# Remodeling a nanobody interface on Immunity protein 51

The target is bacterial Immunity protein 51; the sequence shown may be one domain of it. Immunity proteins typically protect bacteria from toxins made by their own kind.

Target sequence: MDIKDFEAAIKPFFWVKYEDTFSVCLDAGEYKAAIFDTWEEEGIEGVEGNGYDWESLAIGFLAERPALAGEISFDPEAGMFCAYSSNEAALREFILGFKDAFEIKLR

The binder is a nanobody, a single antibody domain that contacts its target mainly through three loops, CDR1 to CDR3.

Starting design: QVQLVESGGGLVQAGGSLRLSCAASGRTSSIKRMGWFRQAQGKEREFVATIRLDRGNTYYTNSVKGRFTISRDDATNTVYLQMNSLKPEDTAIYYCAAALRSIFFLALREEGWAYWGQGTQVTVSS

Predicted starting complex, target first:
């Protein structure tokens, strides 16, 4: 997959490169994910769909993927989710798999 | 308003060590990240190291990995850069910087930093 097709496939997440490090990020208000509504229904308070909530979702995705989890670091803030790695292939695998996984659950 | 004051620069022989300090004062509760940049004569200022204050996450440019360590004193608003195995190519003015955003990719460019120190000279002789 070339870079243009990849960047299109991961929207609204966006891709950043600097030296040997890559980041994939999301402005938290850009993508309303109904999966967080199920957290509130289960009594989890304070779930707003912010960058920290997206991090929690990503950690859950990686729980069954330990080799991939070891390659990914997170650096969110309230307004933005951010994951980064020096392993480009791992970060690409992460974001494509992560986006696919939560979009399937939203049906 | 935040003020940053660097100290610890100087002249050292190749293979030696120096420890830089950066003391932050003013409205420091708004600072999310601190870091170090350096500028060699005739070159653009370049990223060296950063630490996210609330999580302790660190990142280093490739040329200093394994030799430099950024750390923070929890009791004060002071950040350190321990520089070991110094090389002549490490000669530069070292600048402390503070950012109001914690996001990693913003920390890699000058535009991501709101406050800058005056710089401290590090000279590594061969």
């Amino acid at each position: 997959m070339d870079i243009k097709d990849f960047e299109a496939a991961i929207k609204p997440f966006f891709w950043v490169k600097y030296e040997d490090t890559f980041s994939v990020c999301l402005d938290a208000g850009e993508y309303k994910a109904a999966i967080f509504d199920t957290w509130e229904e289960e009594g989890i308070e304070g779930v707003e769909g912010n960058g920290y909530d997206w991090e929690s979702l990503a950690i859950g995705f990686l729980a069954e993927r330990p080799a991939l989890a070891g390659e990914i670091s997170f650096d969110p803030e309230a307004g933005m989710f951010c994951a980064y790695s020096s392993n480009e292939a791992a970060l690409r695998e992460f974001i494509l798999g992560f986006k696919d996984a939560f979009e399937i659950k939203l049906r | 308003q935040v003020q940053l004051v660097e100290s610890g620069g100087g002249l050292v022989q190749a293979g030696g060590s120096l420890r830089l300090s950066c003391a932050a004062s003013g409205r420091t509760s708004s600072i999310k990240r601190m870091g170090w940049f350096r500028q060699a004569q005739g070159k653009e200022r370049e990223f060296v190291a950063t630490i996210r204050l609330d999580r302790g996450n660190t990142y280093y440019t490739n040329s200093v990995k394994g030799r430099f360590t950024i750390s923070r004193d929890d009791a004060t608003n002071t950040v350190y850069l321990q520089m070991n195995s110094l090389k002549p190519e490490d000669t530069a003015i070292y600048y402390c910087a503070a950012a109001l955003r914690s996001i990693f990719f913003l920390a890699l460019r000058e535009e991501g930093w709101a406050y800058w120190g005056q710089g401290t000279q590090v000279t590594v002789s061969s």

Numbering runs sequentially along each chain as shown, not by an antibody scheme. All structures and binding effects described here are computed, and none has been tested in the laboratory.

In the starting model, the binder meets a target surface with two characters. One is acidic: binder R33 (CDR1) and R52 (CDR2) form salt bridges with target D75, R55 (CDR2) pairs with E55, and R101 (CDR3) pairs with E77. The other is greasy: binder F105 (CDR3) packs against target F14, V16, C25 and M80, while I103 packs on E77 and M80. Between them, binder F104 covers T21, D75 and Y84, L108 rests on Y18, and Y59 (CDR2) contacts T21. This design is the first running best.

## 1. F104->R

The mutation replaces an aromatic CDR3 side chain that packs on target T21, D75 and Y84, while its backbone hydrogen-bonds to D75. Predicted affinity holds about level, so the running best keeps F104. In the model, R104 retains the backbone bond and the packing on Y84, and adds a hydrogen bond to T21. Arginine's long, polar side chain probably compensates for the lost aromatic surface.

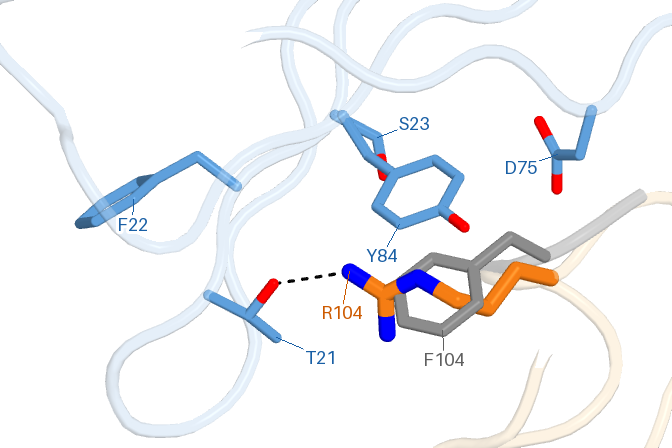
Close-up of F104->R, with the old side chain in gray, the new one in orange and target residues T21, F22, S23, D75 and Y84 in blue. Here and below, any dashes link polar atoms that lie close in one sampled model; a bond that most other predictions lack is treated as absent in the text.

## 2. I103->V

I103, also in CDR3, packs on target E77 and M80. The mutation trims this side chain slightly but leaves it branched and hydrophobic. Predicted affinity rises, and V103 carries forward into the running best. V103 still packs on E77 and M80, also reaches C82, and gains a backbone hydrogen bond to E77. A slightly smaller hydrophobic residue may simply fit this spot better.

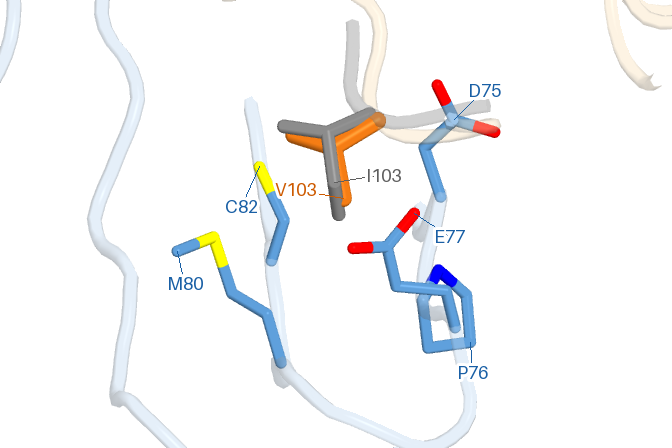
Close-up of I103->V with target residues D75, P76, E77, M80 and C82.

## 3. R52->V + F105->L + L108->F

R52 forms a salt bridge with target D75 and hydrogen bonds to Y52 and the backbone of P76. F105 fills the greasy patch of F14, V16, C25 and M80, and L108 packs on Y18. With all three changed, predicted affinity falls steeply and the running best stands. The model offers no reliable placement for the mutant, so its new contacts cannot be read. Valine's inability to replace arginine's charge is a plausible cause, but the three mutations are not separated here.

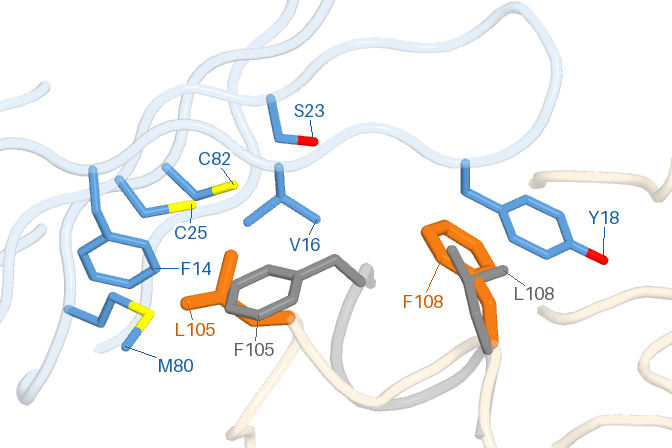
Close-up of F105->L and L108->F, the mutant laid onto the earlier design's pose, with target residues F14, V16, Y18, S23, C25, M80 and C82.

## 4. N57->I + F104->R

N57 in CDR2 only grazes target F74, D75 and Y84, whereas F104 packs on T21, D75 and Y84. This mutant pairs a hydrophobic residue at 57 with arginine at 104. Predicted affinity falls, and neither mutation is kept. Yet R104 shows the same contacts as F104 did, and I57 still only grazes F74 and Y84. The contacts do not account for the drop.

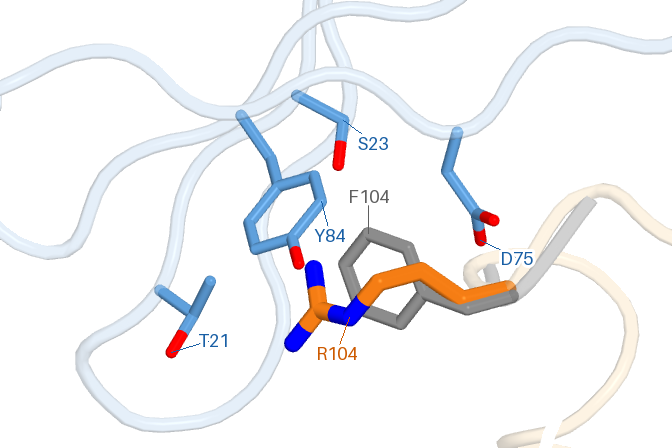
Close-up of F104->R with target residues T21, S23, D75 and Y84.

## 5. Y59->G + S102->F

Y59 packs on target Y18 and T21 and hydrogen-bonds to T21; S102 makes a backbone hydrogen bond to E77. One mutation removes a side chain, while the other adds a bulky ring. Predicted affinity falls, leaving the running best unchanged. G59 has no lasting contact. F102 keeps the backbone bond and packs on E77, but nearby F104 loses its packing on D75 and Y84. The missing tyrosine surface probably contributes, though the share of each mutation is unknown.

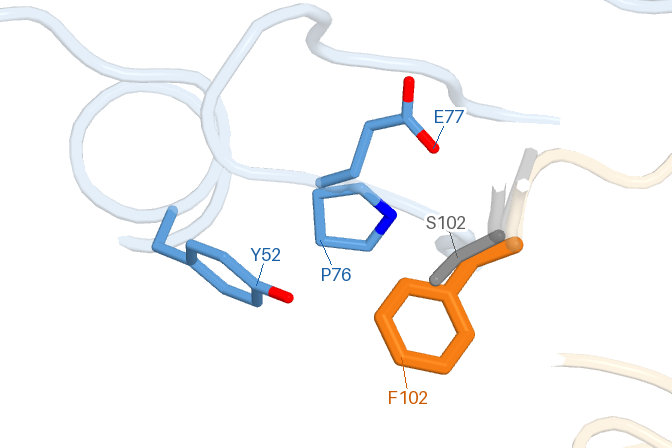
Close-up of S102->F with target residues Y52, P76 and E77.

## 6. R33->V + R55->Y + S102->A

Two of these positions carry charge: R33 pairs with target D75, and R55 pairs with E55 while packing on P76. The third, S102, offers its backbone to E77. Predicted affinity falls steeply, and all three mutations are dropped. No dependable pose emerges for the mutant. Losing two positive charges opposite acidic residues is a likely reason, although the mutant cannot show which change matters most.

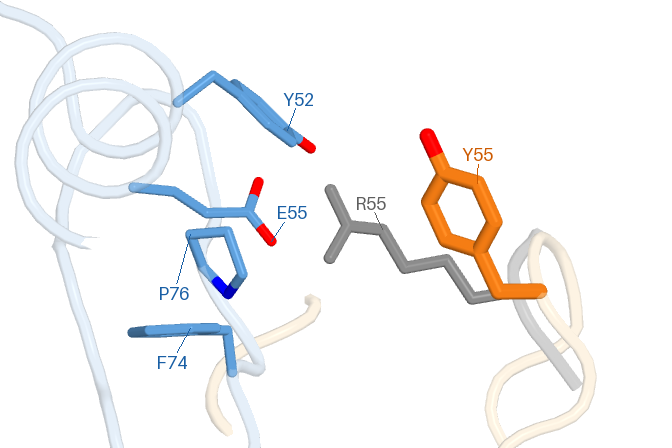
Close-up of R55->Y, the mutant laid onto the earlier design's pose, with target residues Y52, E55, F74 and P76.

## 7. F104->R + A114->D

F104->R returns, now beside a mutation at A114, a CDR3 residue with no lasting contact with the target. Predicted affinity is essentially unchanged, and the running best stays as it was. R104 packs on target T21 and Y84, hydrogen-bonds to T21 and keeps its backbone bond to D75. D114 remains without a lasting contact, which fits its having little effect. Elsewhere, Y59 exchanges its hydrogen bond to T21 for one to E19.

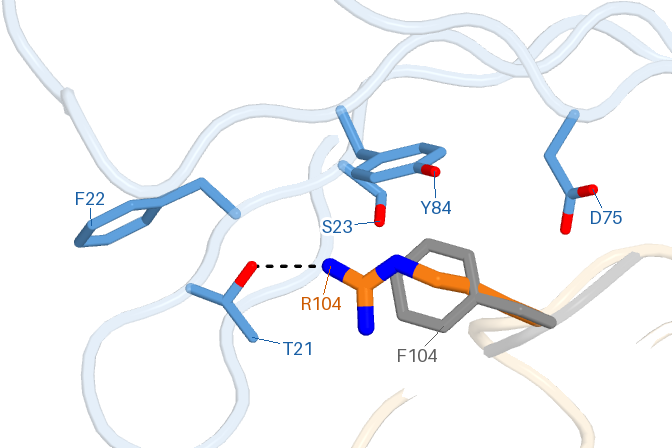
Close-up of F104->R with target residues T21, F22, S23, D75 and Y84.

## 8. N57->I + F104->R + L108->F

This mutant repeats the pair from mutant 4 and adds L108->F. In the running best, N57 grazes target F74, D75 and Y84, F104 packs on T21, D75 and Y84, and L108 packs on Y18. Predicted affinity rises, so I57, R104 and F108 all carry forward alongside V103. F108 packs on both Y18 and T21, while R104 covers D75 and Y84. Because the same pair without F108 lowered predicted affinity, the phenylalanine appears decisive in this setting, probably through its broader aromatic surface.

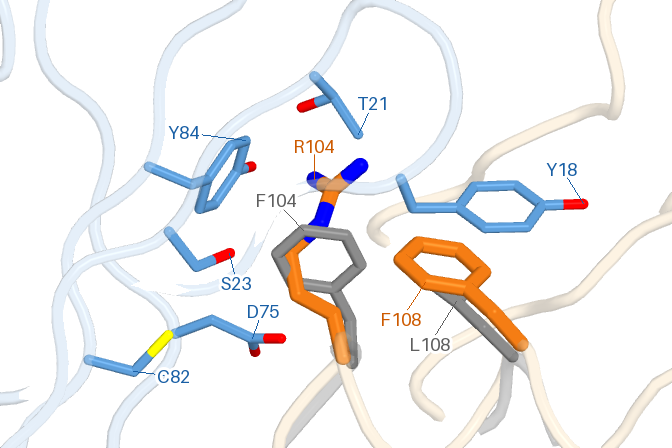
Close-up of F104->R and L108->F with target residues Y18, T21, S23, D75, C82 and Y84.

## 9. S102->K

S102 sits in CDR3 with its backbone hydrogen-bonded to target E77. The mutation swaps a small polar side chain for a long, positively charged one. Predicted affinity falls steeply, and S102 stays. Lysine's charge should in principle suit an acidic neighbor, so charge alone does not explain the loss. With no trustworthy pose for the mutant, the cause remains open.

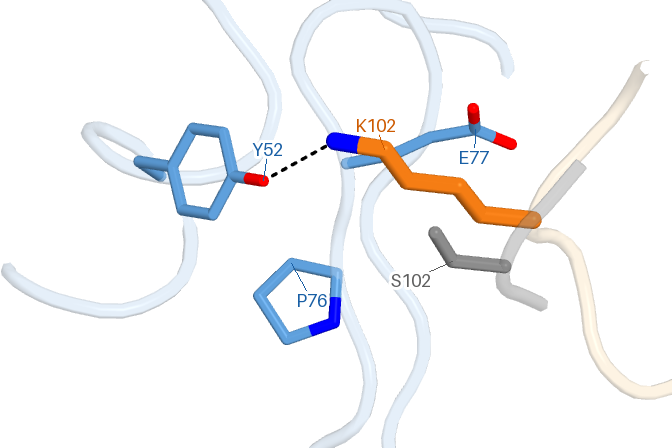
Close-up of S102->K with target residues Y52, P76 and E77.

## 10. R52->I + F105->E

In the running best, R52 forms a salt bridge with target D75, packs on it, and hydrogen-bonds to Y52 and the backbones of D75 and P76. F105 packs on F14, V16, C25 and M80. Predicted affinity falls steeply, and neither mutation is kept. The mutant's placement is too uncertain to interpret. Glutamate is a poor match for a greasy patch, and isoleucine cannot replace arginine's charge, but this mutant does not separate the two effects.

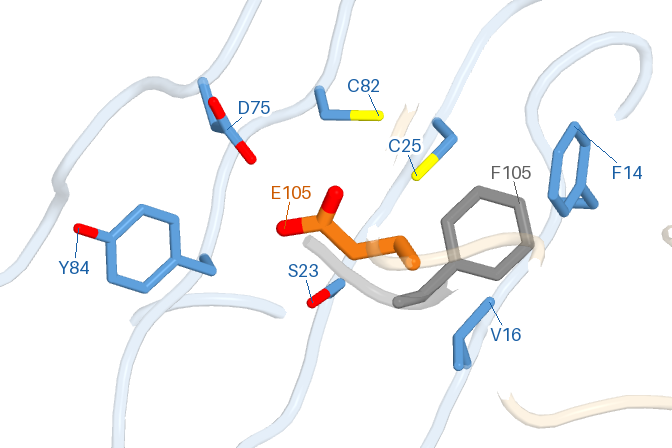
Close-up of F105->E with target residues F14, V16, S23, C25, D75, C82 and Y84.

## 11. R52->I

Here the CDR2 mutation stands alone, removing the arginine that bridges to target D75 and hydrogen-bonds to Y52 and the backbones of D75 and P76. Predicted affinity again falls steeply, and R52 remains in the running best. The model finds no settled pose. Isoleucine can offer neither a positive charge nor side-chain hydrogen bonds, which probably explains the loss.

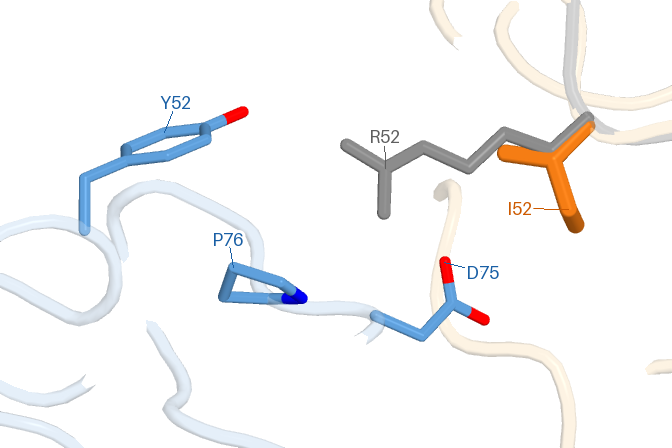
Close-up of R52->I, the mutant laid onto the earlier design's pose, with target residues Y52, D75 and P76.

## 12. R52->G + Y59->G + F105->Y

Two glycines replace contacting CDR2 side chains: R52, with its links to target D75, Y52 and P76, and Y59, which packs on Y18 and T21 and hydrogen-bonds to E19. F105, on the greasy patch, becomes tyrosine. Predicted affinity falls, and the running best is retained. Neither glycine makes a lasting contact, while Y105 packs exactly where F105 did. I57 newly packs on D75 and Y84, apparently without making up for the side chains lost.

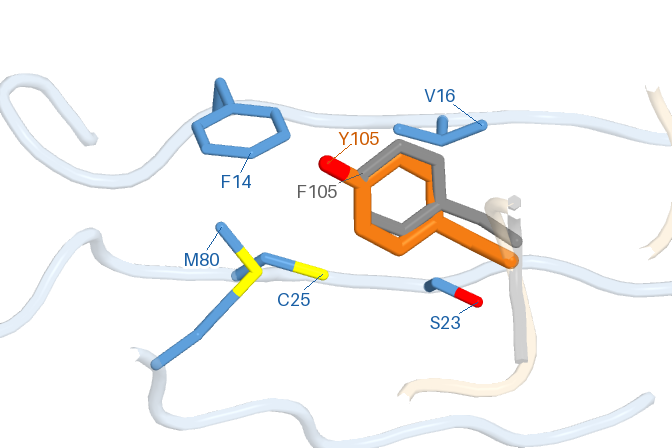
Close-up of F105->Y with target residues F14, V16, S23, C25 and M80.

## 13. R52->T + R104->K

R52 makes its salt bridge and hydrogen bonds around target D75, while R104 packs on D75 and Y84 and bonds to D75 through its backbone. Threonine is short and neutral; lysine preserves the positive charge. Predicted affinity falls steeply, so both arginines stay. The mutant has no clear pose. Loss of charge at 52 is the likelier cause, given the result for R52->I alone, but a cost from lysine cannot be excluded.

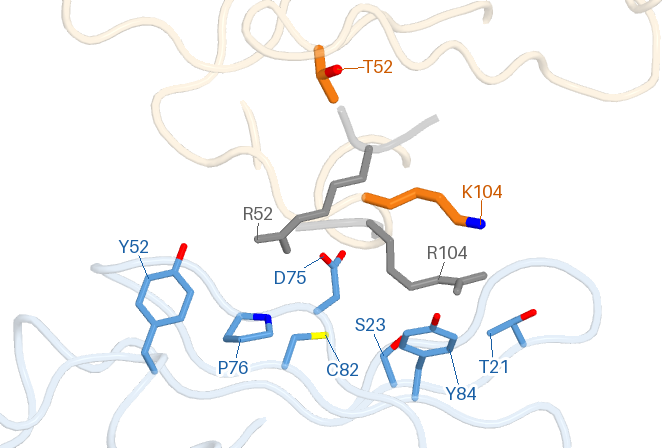
Close-up of R104->K and R52->T with target residues T21, S23, Y52, D75, P76, C82 and Y84.

## 14. F105->Y

This mutant tests tyrosine alone at the CDR3 position that packs on target F14, V16, C25 and M80. Predicted affinity stays about the same, and F105 is retained. Y105 keeps every one of those packing contacts, and R55 gains a hydrogen bond to the backbone of F74. An aromatic ring seems to be enough here, with the added hydroxyl neither helping nor hurting noticeably.

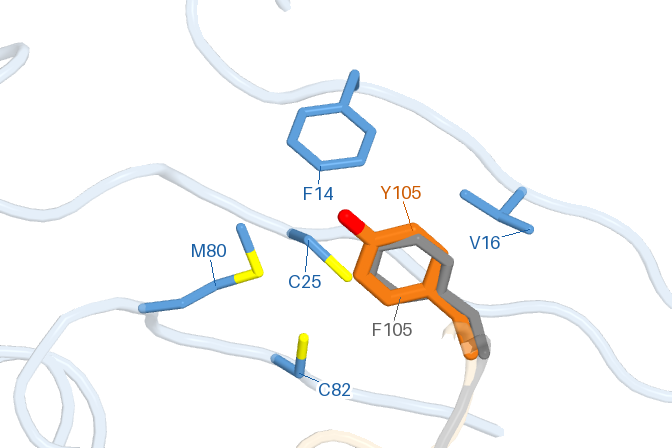
Close-up of F105->Y with target residues F14, V16, C25, M80 and C82.

## 15. R55->D

R55 in CDR2 forms a salt bridge with target E55 and packs on P76. The mutation reverses its charge. Predicted affinity falls steeply, and the running best keeps R55. D55 makes no lasting contact, and the disturbance spreads: R52 loses its hydrogen bonds to the backbones of D75 and P76, and R104 no longer packs on D75. Repulsion between two acidic side chains is the probable reason.

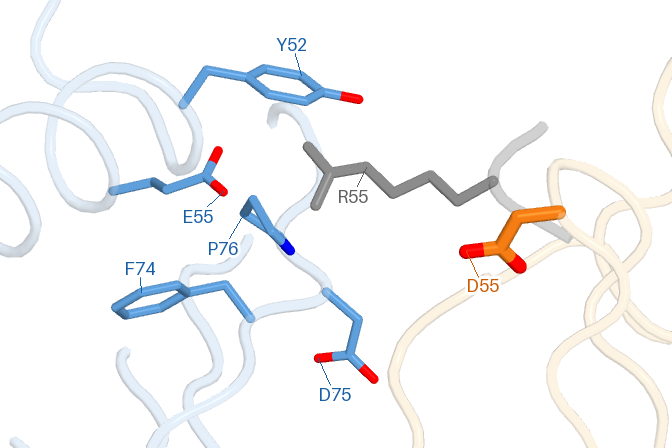
Close-up of R55->D with target residues Y52, E55, F74, D75 and P76.

## 16. S102->G + F108->I

S102 contributes a backbone hydrogen bond to target E77, and F108 packs on Y18 and T21. The mutant removes one small side chain and replaces an aromatic ring with an aliphatic residue. Predicted affinity falls steeply; both original residues stay. Its pose is unresolved. Loss of aromatic surface at 108 may contribute, but glycine's effect cannot be separated from it.

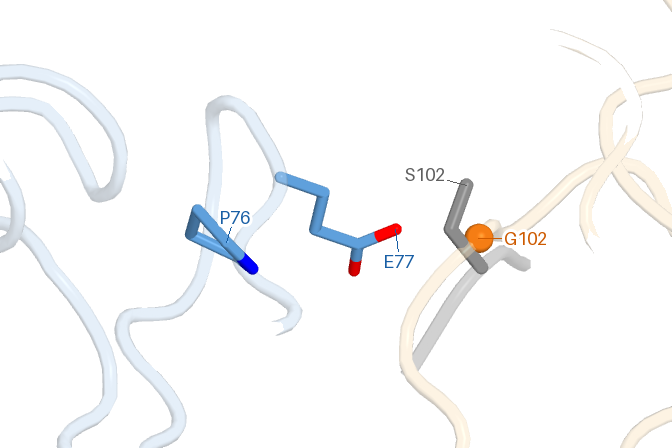
Close-up of S102->G with target residues P76 and E77.

## 17. D54->M

D54 lies in CDR2 and merely grazes target Y52. The mutation exchanges a small acidic side chain for a longer hydrophobic one. Predicted affinity falls steeply, and D54 remains. So slight a contact gives little reason for so large a loss, and the model provides no firm pose that might supply one.

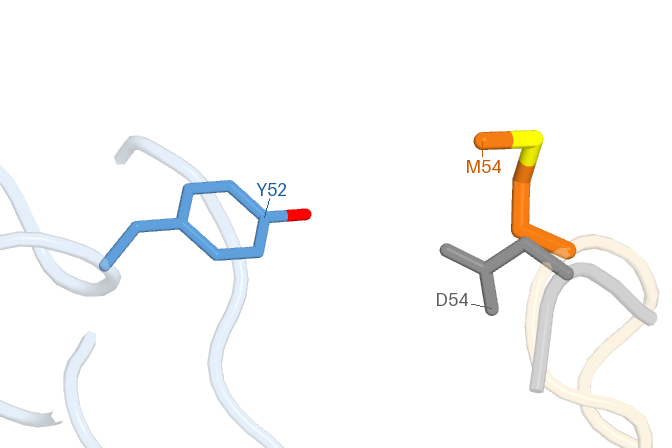
Close-up of D54->M with target residue Y52.

## 18. D54->S + R101->S

D54 grazes target Y52, while R101 in CDR3 packs on E77 and forms a salt bridge with it. Both become small, neutral serines. Predicted affinity rises, and S54 and S101 join the running best. Neither serine makes a lasting contact. Instead, R104 gains a salt bridge with D75, I57 packs on D75, and S102 packs on E77, though its backbone bond is lost. The new charge pairing may offset the one given up at 101; the separate effects of the two serines are unknown.

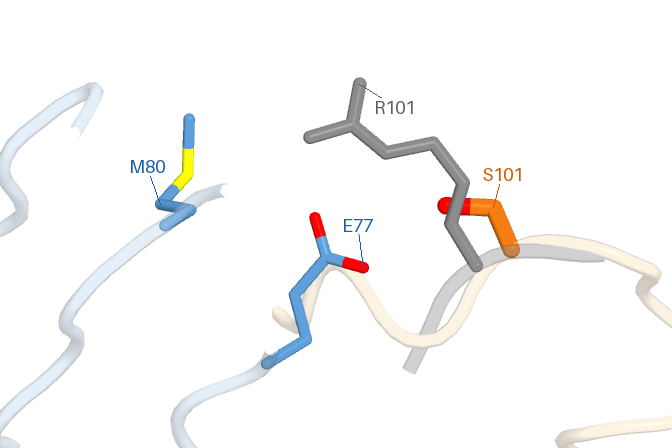
Close-up of R101->S with target residues E77 and M80.

## 19. R52->N + V103->A

R52 pairs with target D75 and hydrogen-bonds to Y52 and the backbone of P76; V103 packs on E77 and M80. Both are replaced by smaller residues. Predicted affinity falls steeply, and the running best is unchanged. N52 manages a hydrogen bond to D75 but no salt bridge. A103 has a backbone bond to E77 but loses the packing, and F108 no longer packs on T21. Lost charge and lost hydrophobic surface both fit the result, in unknown proportion.

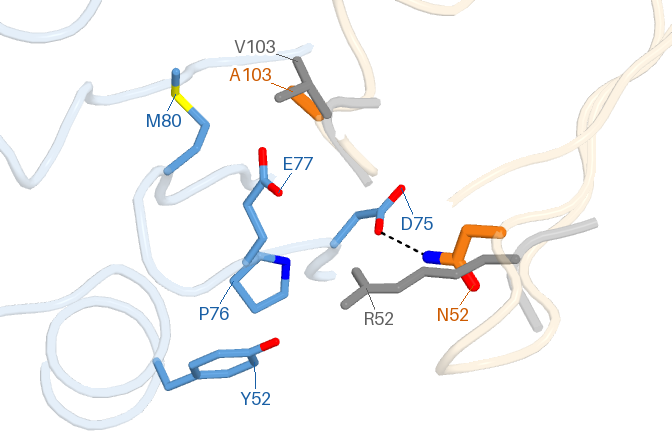
Close-up of R52->N and V103->A with target residues Y52, D75, P76, E77 and M80.

## The final design

The overall best is mutant 18, which combines D54->S, N57->I, R101->S, I103->V, F104->R and L108->F. Its predicted affinity is far higher than that of the starting design, and its modeled interface is confident.

Final design: QVQLVESGGGLVQAGGSLRLSCAASGRTSSIKRMGWFRQAQGKEREFVATIRLSRGITYYTNSVKGRFTISRDDATNTVYLQMNSLKPEDTAIYYCAAALSSVRFLAFREEGWAYWGQGTQVTVSS

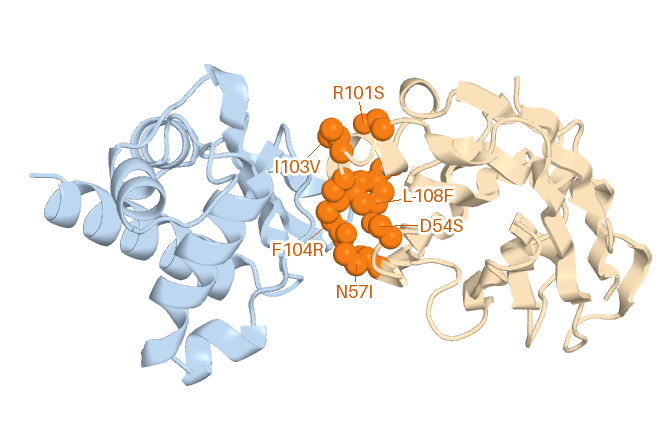
The whole final complex, with the target in pale blue, the binder in pale orange and the side chains that differ from the start as orange spheres.

## What this target wants from a binder

The predictions favor positive charge opposite the target's acidic residues, placed with care. Arginine at 52 is the clearest need: isoleucine alone is very costly, and every mutant with valine, glycine, threonine or asparagine there also falls. Arginine at 55 suits E55, and aspartate should be avoided. R33 also pairs with D75, but its importance was tested only alongside other changes. Charge is not welcome everywhere, since lysine at 102 fails, while R101 can be lost when D54 also becomes serine.

The greasy patch of F14, V16, C25 and M80 favors an aromatic residue at 105, where phenylalanine and tyrosine perform alike. Leucine and glutamate there appear only in failing combinations. At 108, phenylalanine is favored over leucine beside Y18 and T21 when I57 and R104 are present. At 103, valine is favored over isoleucine; alanine looks too small, though it was tested only with a change at 52.

Other preferences are less certain. Arginine at 104 matches phenylalanine when changed alone and later gains a salt bridge with D75. Tyrosine at 59 looks useful, since both mutants with glycine there fall, but each carried other changes. Serine at 102 is the safest choice, as no replacement tested improves on it. At 54, methionine is best avoided and serine is acceptable in the final combination, for reasons the contacts do not reveal.